# Shaping a minibinder against an HD domain-containing protein

The target is an HD domain-containing protein from Paracholeplasma, possibly a single domain of a longer chain.

Target sequence: MINQIETFLIRQFEDDSHRLKHIYGVRSVAVELAQIHHANVYEVEVASLLHDVMKNASYEAQLDMIKDPVVIDYFKDVPVAYHAAAGYYYAKDNLGITNPTILEAIFYHMWGKIDMSLETMIVCVSDFCEPNRIYPKAKEIYKLAKVDIELAFIEAIGSTIDYLRKHGVEPFKDQLKIYEYYTKKKGLV

Starting sequence of the 64-residue minibinder: MRKTEEEMRKLNHEEALDYFAKVLVQVEYARGKYDAMELADIKIEEKKGLPKDELVEHILELLK

Co-folded model of the target and the binder:
């Protein structure tokens, strides 16, 4: 399956080498973190390779892949989330992936989910800190992720919240709820 | 609150760059094109060396 996915990604993103480098960067960190934290390596490898599969698709193509009007309506005010939802349906319906952990990690890779799998958390953190990210916070979170994956997740999602608010964007309600949940669980508030 | 073109033309370079950054992130997020803060920062850095009035032209283009 991995060779099939890689062949598709190379063709899908042949004109977007930056995106392809990002996807492989996420896979590399996700596999390493899965080894360190004793998560399922195959699951994080597949999910990381597919997490952005629908990223360069048009808005209409993303909605056509989702089809479910409940999901479409849920994200109507946060269209940046549609690529993650479309990627889930691409993996499930076009690739025949039935593994629930892989599908969860694709759908929720942007900001996680309350009581998410360890594999989902690893993919979220890897998306933030993969080696092609040039901002200093990415390197800090990568180092943290190797010793405390939950704190790395909190720091990553918190940094995204701060960035959006600095630029006058209020983050989506789920992103804020998930951040609050994990900060409380960790004892930080 | 969105600034008028007249208000934008009165900004200094630092203020205009800051306003460009906010408009870029807001517009891309609303249109489903926002990717990651690193990619937004790259786009902002690419404009840093432009004269202030060219920054204003880029802001106006984003708002179309």
């Amino acid at each position: 399956m991995i060779n099939q996915i890689e062949t598709f990604l190379i063709r899908q993103f042949e004109d977007d080498s930056h995106r392809l480098k990002h996807i492989y960067g996420v896979r590399s960190v996700a596999v390493e973190l899965a080894q360190i934290h004793h998560a399922n390596v195959y699951e994080v490898e597949v999910a990381s390779l597919l997490h952005d599969v629908m990223k360069n698709a048009s808005y209409e193509a993303q909605l056509d892949m989702i089809k479910d009007p409940v999901v479409i309506d849920y994200f109507k005010d946060v269209p940046v989330a549609y690529h993650a939802a479309a990627g889930y349906y691409y993996a499930k319906d076009n690739l025949g992936i039935t593994n629930p952990t892989i599908l969860e990690a694709i759908f929720y890779h942007m900001w996680g989910k309350i009581d998410m799998s360890l594999e989902t958390m690893i993919v979220c953190v890897s998306d933030f800190c993969e080696p092609n990210r040039i901002y200093p916070k990415a390197k800090e979170i990568y180092k943290l992720a190797k010793v405390d994956i939950e704190l790395a997740f909190i720091e990553a999602i918190g940094s995204t919240i701060d960035y959006l608010r600095k630029h006058g964007v209020e983050p989506f309600k789920d992103q804020l709820k998930i951040y609050e949940y994990y900060t409380k669980k960790k004892g930080l508030v | 609150m969105r600034k008028t073109e007249e208000e934008m033309r009165k900004l200094n370079h630092e203020e205009a760059l800051d306003y460009f950054a906010k408009v870029l992130v807001q517009v891309e997020y609303a249109r489903g094109k926002y990717d990651a803060m690193e990619l937004a920062d790259i786009k902002i850095e690419e404009k840093k060396g432009l004269p202030k009035d060219e920054l204003v032209e880029h802001i106006l283009e984003l708002l179309k």

The site spans helices and loops of the target. It combines a largely nonpolar patch (V80, Y163, L164, V169), bordered by H167, with charged residues such as K55 and a loop carrying R133, I134 and Y135.

Initially, binder helix 2 sets K22, V25, Q26 and Y29 against the patch and its border. In the following loop, D35 forms a salt bridge with target K55. From helix 3, M37 meets target F128 and Y135, and A40 meets target Y163.

All structures and binding effects described here are computed rather than measured. Each step edits the parent sequence, meaning the best design so far.

## Step 1: E38D

With E38D, in binder helix 3, computed binding goes up. The glutamate only grazes target R133, whereas the aspartate forms a salt bridge with it and also rests against I134 and Y135. The charge is unchanged, so the shorter side chain probably positions it better. The edit is kept.

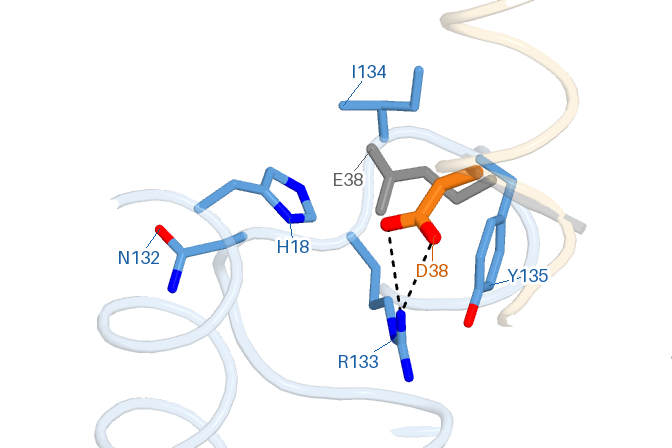
E38D near target H18, N132, R133, I134 and Y135, with the old side chain gray, the new one orange and target residues blue. Each close-up shows one of several predicted models, with close polar atoms joined by dashes; the text follows the consensus of the predictions, so the two can differ.

## Step 2: L24F/R31K/E46D

The L24F/R31K/E46D variant is predicted to bind better. Binder positions 24 (helix 2) and 46 (helix 3) make no lasting target contact, and either residue at 31 merely brushes target P79. The binder shifts, however, bringing its A36 onto target L164 and drawing its Y34 off target Y163 and L164. No single edit can be credited, and all three are carried forward.

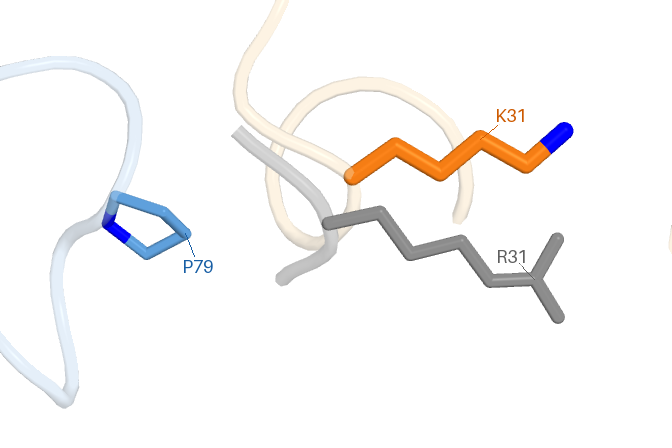
R31K beside target P79.

## Step 3: V25A/D35P

V25A/D35P is expected to reduce affinity greatly, and the variant cannot be placed reliably on the target. In the parent sequence, V25 lies against target Y163 and H167, while D35 pairs with target K55 near the like-charged D127. Alanine offers less nonpolar surface, and proline removes a charge and restricts the loop. Either could be responsible, and both are discarded.

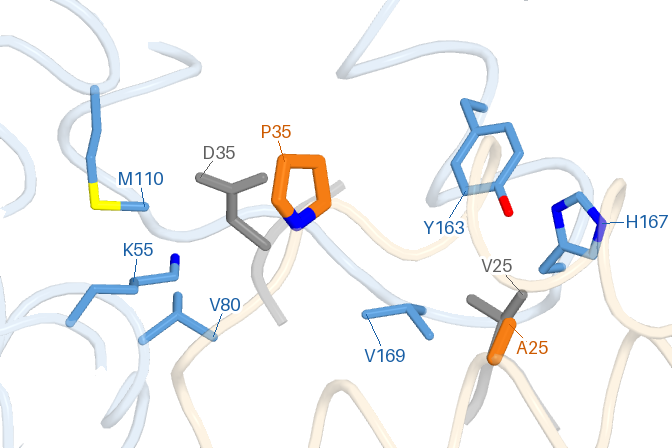
V25A/D35P laid onto the earlier pose, with target K55, V80, M110, Y163, H167 and V169.

## Step 4: D38P/L39I

D38P/L39I gives a far poorer predicted binder, with no dependable bound arrangement. In the parent sequence, D38 now bridges target R19, K55 and R133, and L39 touches target Y163 and hydrogen-bonds to it through the backbone. Proline cannot make those salt bridges and may distort helix 3, although this step does not separate the edits. Neither is kept.

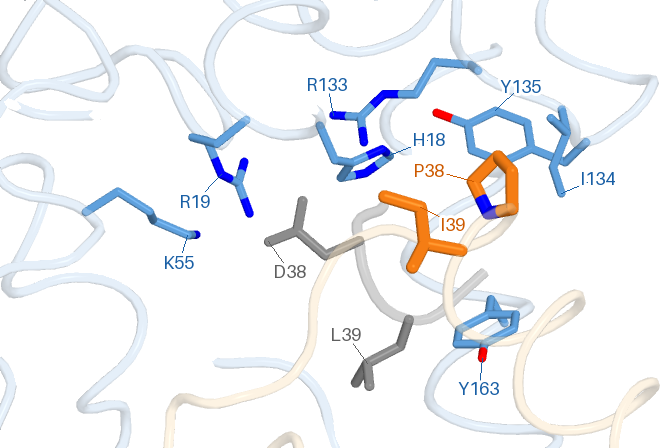
D38P/L39I superimposed on the earlier pose, with target H18, R19, K55, R133, I134, Y135 and Y163.

## Step 5: Y29F/K33L/D41E

After Y29F/K33L/D41E, computed binding goes down sharply. Binder F29 retains the tyrosine's nonpolar partners. Loop residue 33 trades a backbone hydrogen bond with target K55 for packing against M110, W111, T160 and L164. In helix 3, E41 still touches target Y135 but loses the R133 salt bridge and the hydrogen bond to the I134 backbone.

The binder also moves, separating its D35 from target K55. The new packing apparently fails to repay the lost polar contacts, and the parent sequence stands.

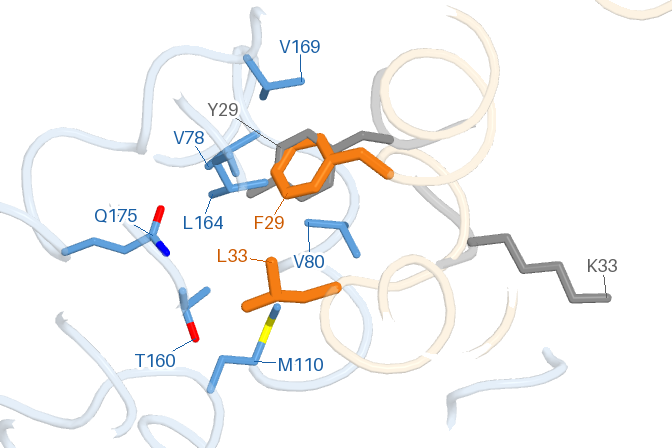
Y29F/K33L among target V78, V80, M110, T160, L164, V169 and Q175.

## Step 6: L60I

L60I leaves computed binding about the same. Neither isomer engages the target from this position in helix 4, which plausibly explains the indifference. The edit is not adopted.

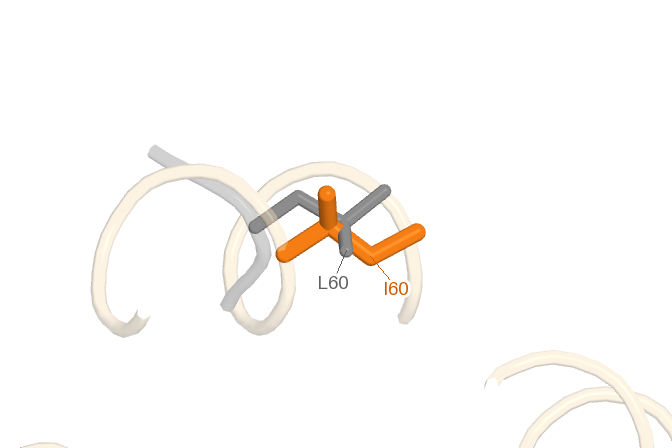
L60I, with no target residue near enough to draw.

## Step 7: K43F/I59S

K43F/I59S is expected to enhance affinity. In helix 3, K43 leans on target I134, whereas F43 has no persistent partner on the target. Position 59, in helix 4, stays outside the interface.

Elsewhere, binder I44 settles onto target I134 and Y135, and binder A36 onto target Y163. Meanwhile, binder L39 loses its hold on Y163, and binder D41 its salt bridge with target R133. The gain may come indirectly from this repacking of helix 3. Both edits enter the parent sequence.

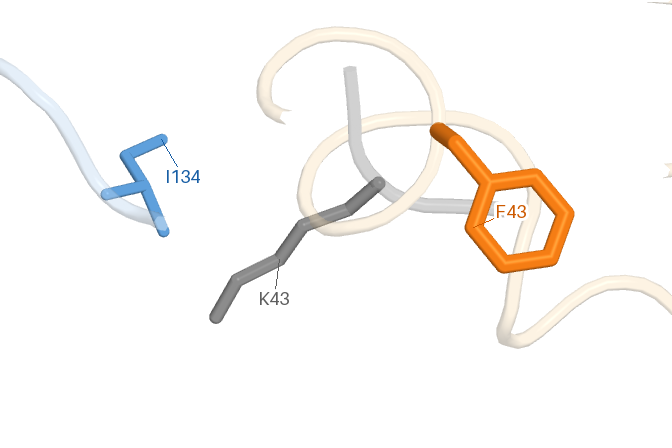
K43F beside target I134.

## Step 8: D38Y

The D38Y variant is predicted to bind much worse. Tyrosine lies against target Y135 but gives up the salt bridges to R19, K55 and R133, while binder D41 and I44 lose their packing on that same Y135. A bulky neutral ring seems a poor substitute for a carboxylate among these positive charges. D38 stays.

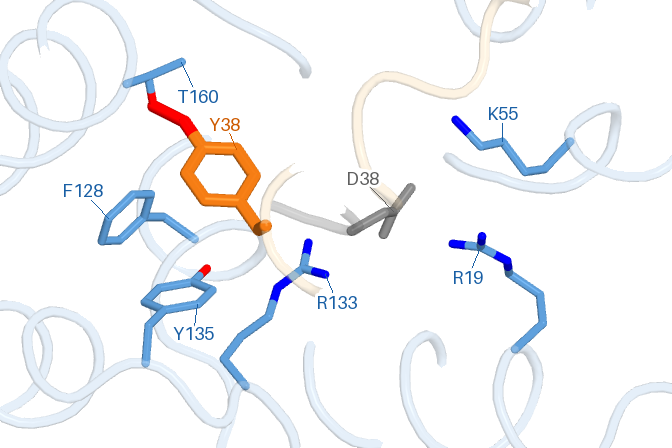
D38Y with target R19, K55, F128, R133, Y135 and T160.

## Step 9: D41A

D41A makes little difference to predicted affinity. The aspartate packs along target R133, I134 and Y135 and hydrogen-bonds to the backbone of the latter two. Alanine keeps only the Y135 packing. Those bonds may barely repay the cost of stripping water from a carboxylate. The parent sequence is retained.

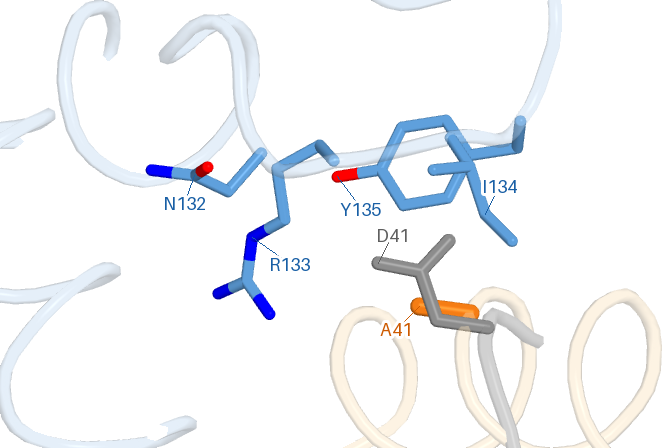
D41A beside target N132, R133, I134 and Y135.

## Step 10: I44L

Computed binding holds roughly steady with I44L. From helix 3, isoleucine reaches target I134 and Y135, and leucine only I134. This part of the interface appears to accept either nonpolar shape, and I44 remains.

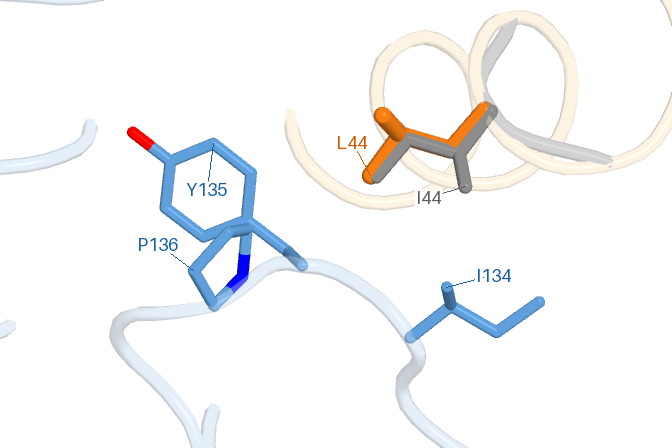
I44L near target I134, Y135 and P136.

## Step 11: K31Y/A36D

K31Y/A36D yields a much poorer predicted binder. Binder Y31 rests on target P79, which lysine only skims. Residue 36 leaves target Y163 and L164 for a salt bridge with R133. The binder shifts, and its Q26 loses a hydrogen bond to the backbone of target H167. A charge may be unwelcome where alanine meets the nonpolar patch, though Y31 could contribute. Both edits are dropped.

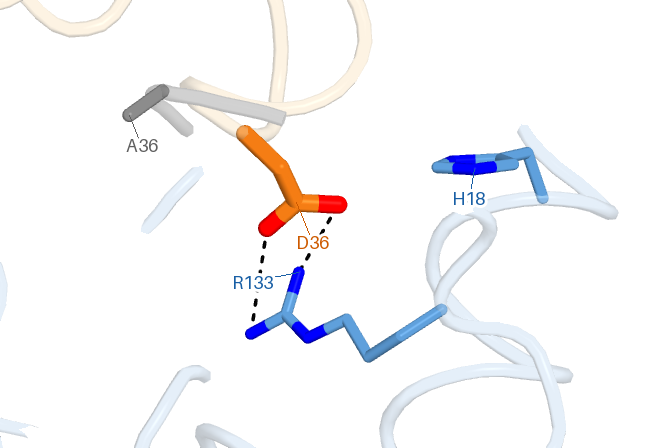
A36D with target H18 and R133, the old binder laid onto the new pose.

## Step 12: K31R/D38E

With K31R/D38E, which restores two starting residues, computed binding goes down steeply. Binder position 31 still hardly reaches target P79. Binder E38 bridges target R19 and K55 but misses R133. Together with step 1, this suggests that length matters at position 38 as well as charge. Neither edit is carried forward.

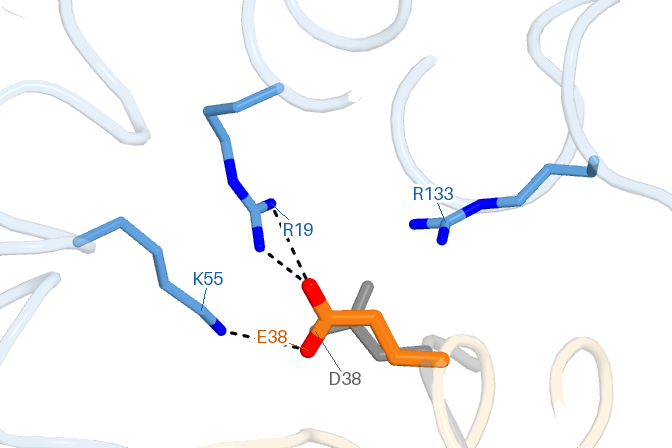
D38E among target R19, K55 and R133.

## Step 13: D35Y

D35Y is expected to reduce affinity severely, and no trustworthy pose emerges. The old contacts do not explain this, since binder D35 now shows only a presumably repulsive approach to target D127. The aspartate may instead support the loop leading into helix 3, which would also fit step 3. It is retained.

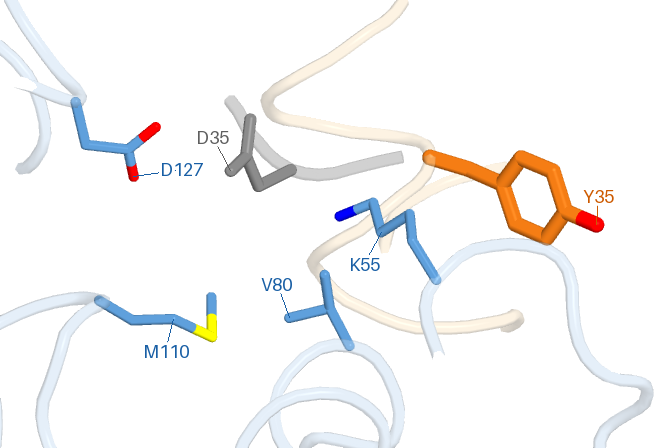
D35Y overlaid on the earlier pose, with target K55, V80, M110 and D127.

## Step 14: L39I

The L39I variant is predicted to bind about as well as the parent sequence. Both side chains only graze target Y163, although binder A36 loses its packing there and A40 its backbone hydrogen bond. This tolerance points to D38P as the likelier cause of the loss in step 4. L39 stays.

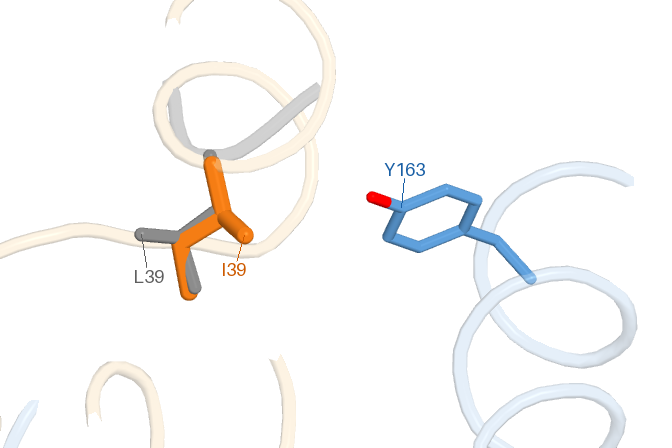
L39I beside target Y163.

## Step 15: A21G/K22R

A21G/K22R, in helix 2, leaves predicted affinity essentially unchanged. Binder residue 21 remains at the fringe of target H167. R22 preserves the lysine's packing on H167 and adds a hydrogen bond to the backbone of target K166. That bond may be worth little, or glycine's flexibility may offset it. The pair is not adopted.

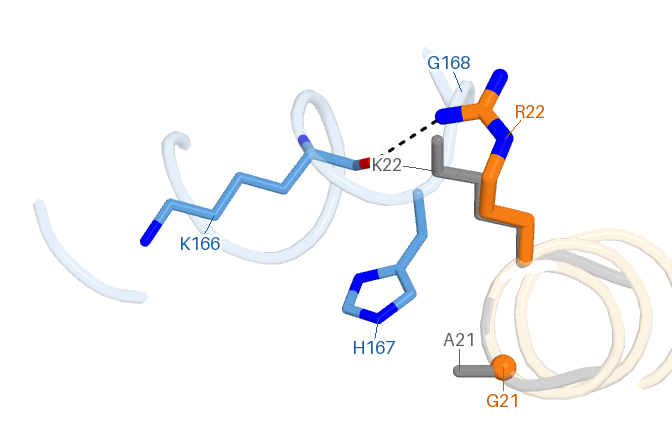
A21G/K22R near target K166, H167 and G168.

## Step 16: Y34F/D46E

Y34F/D46E is predicted to bind far worse. In the binder's loop, Y34 lightly touches target R19 and V80, whereas F34 packs against Y163. Binder position 46 still makes no stable contact. The pose changes: binder D35 pairs with target R19, and binder A36 loses target Y163 and L164. Removing the hydroxyl may let the ring compete with A36 for the patch, but the edits are not tested separately. Both are set aside.

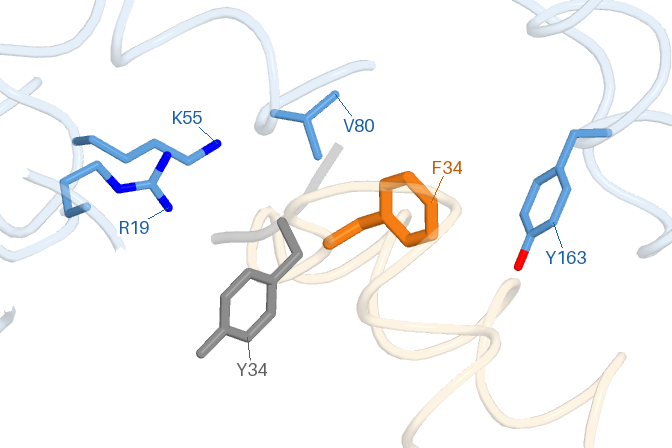
Y34F with target R19, K55, V80 and Y163.

## The resulting design: L24F/R31K/E38D/K43F/E46D/I59S

The best design combines steps 1, 2 and 7. It is predicted to bind far better than the starting sequence, with a confidently modelled interface.

Final sequence: MRKTEEEMRKLNHEEALDYFAKVFVQVEYAKGKYDAMDLADIFIEDKKGLPKDELVEHSLELLK

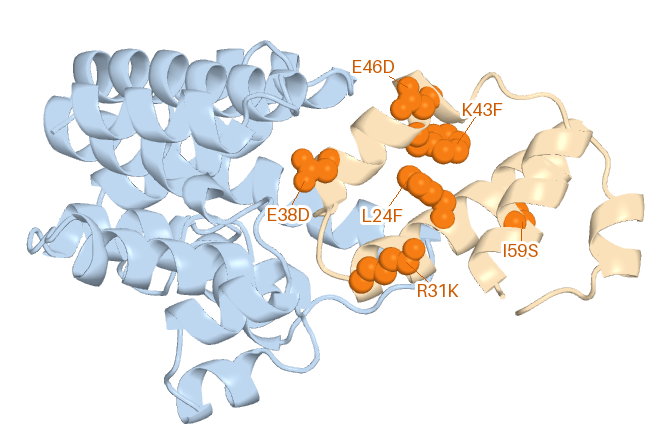
The whole final complex, with the target pale blue, the binder pale orange and side chains that differ from the start as orange spheres.

## What the target wants from a binder

The predictions favor a short acidic side chain at binder position 38, where aspartate joins target R19, K55 and R133. Nonpolar packing accompanies it: binder V25, aromatic Y29 and the small A36 and A40 cover the patch around target Y163 and L164, while binder M37 lies against target F128 and Y135. Binder Q26 and the K33 backbone add hydrogen bonds. These supporting roles rest on modelled contacts, since none of those positions is edited alone.

The predictions also favor keeping aspartate at 35 and, less certainly, tyrosine at 34. Binder positions 21, 22, 39, 44 and 60 tolerate the modest edits tried, and 41 accepts alanine. The computed results argue against tyrosine at 35 or 38 and glutamate at 38. On the weaker evidence of combined edits, they also discourage proline at 35 or 38 and a negative charge at 36.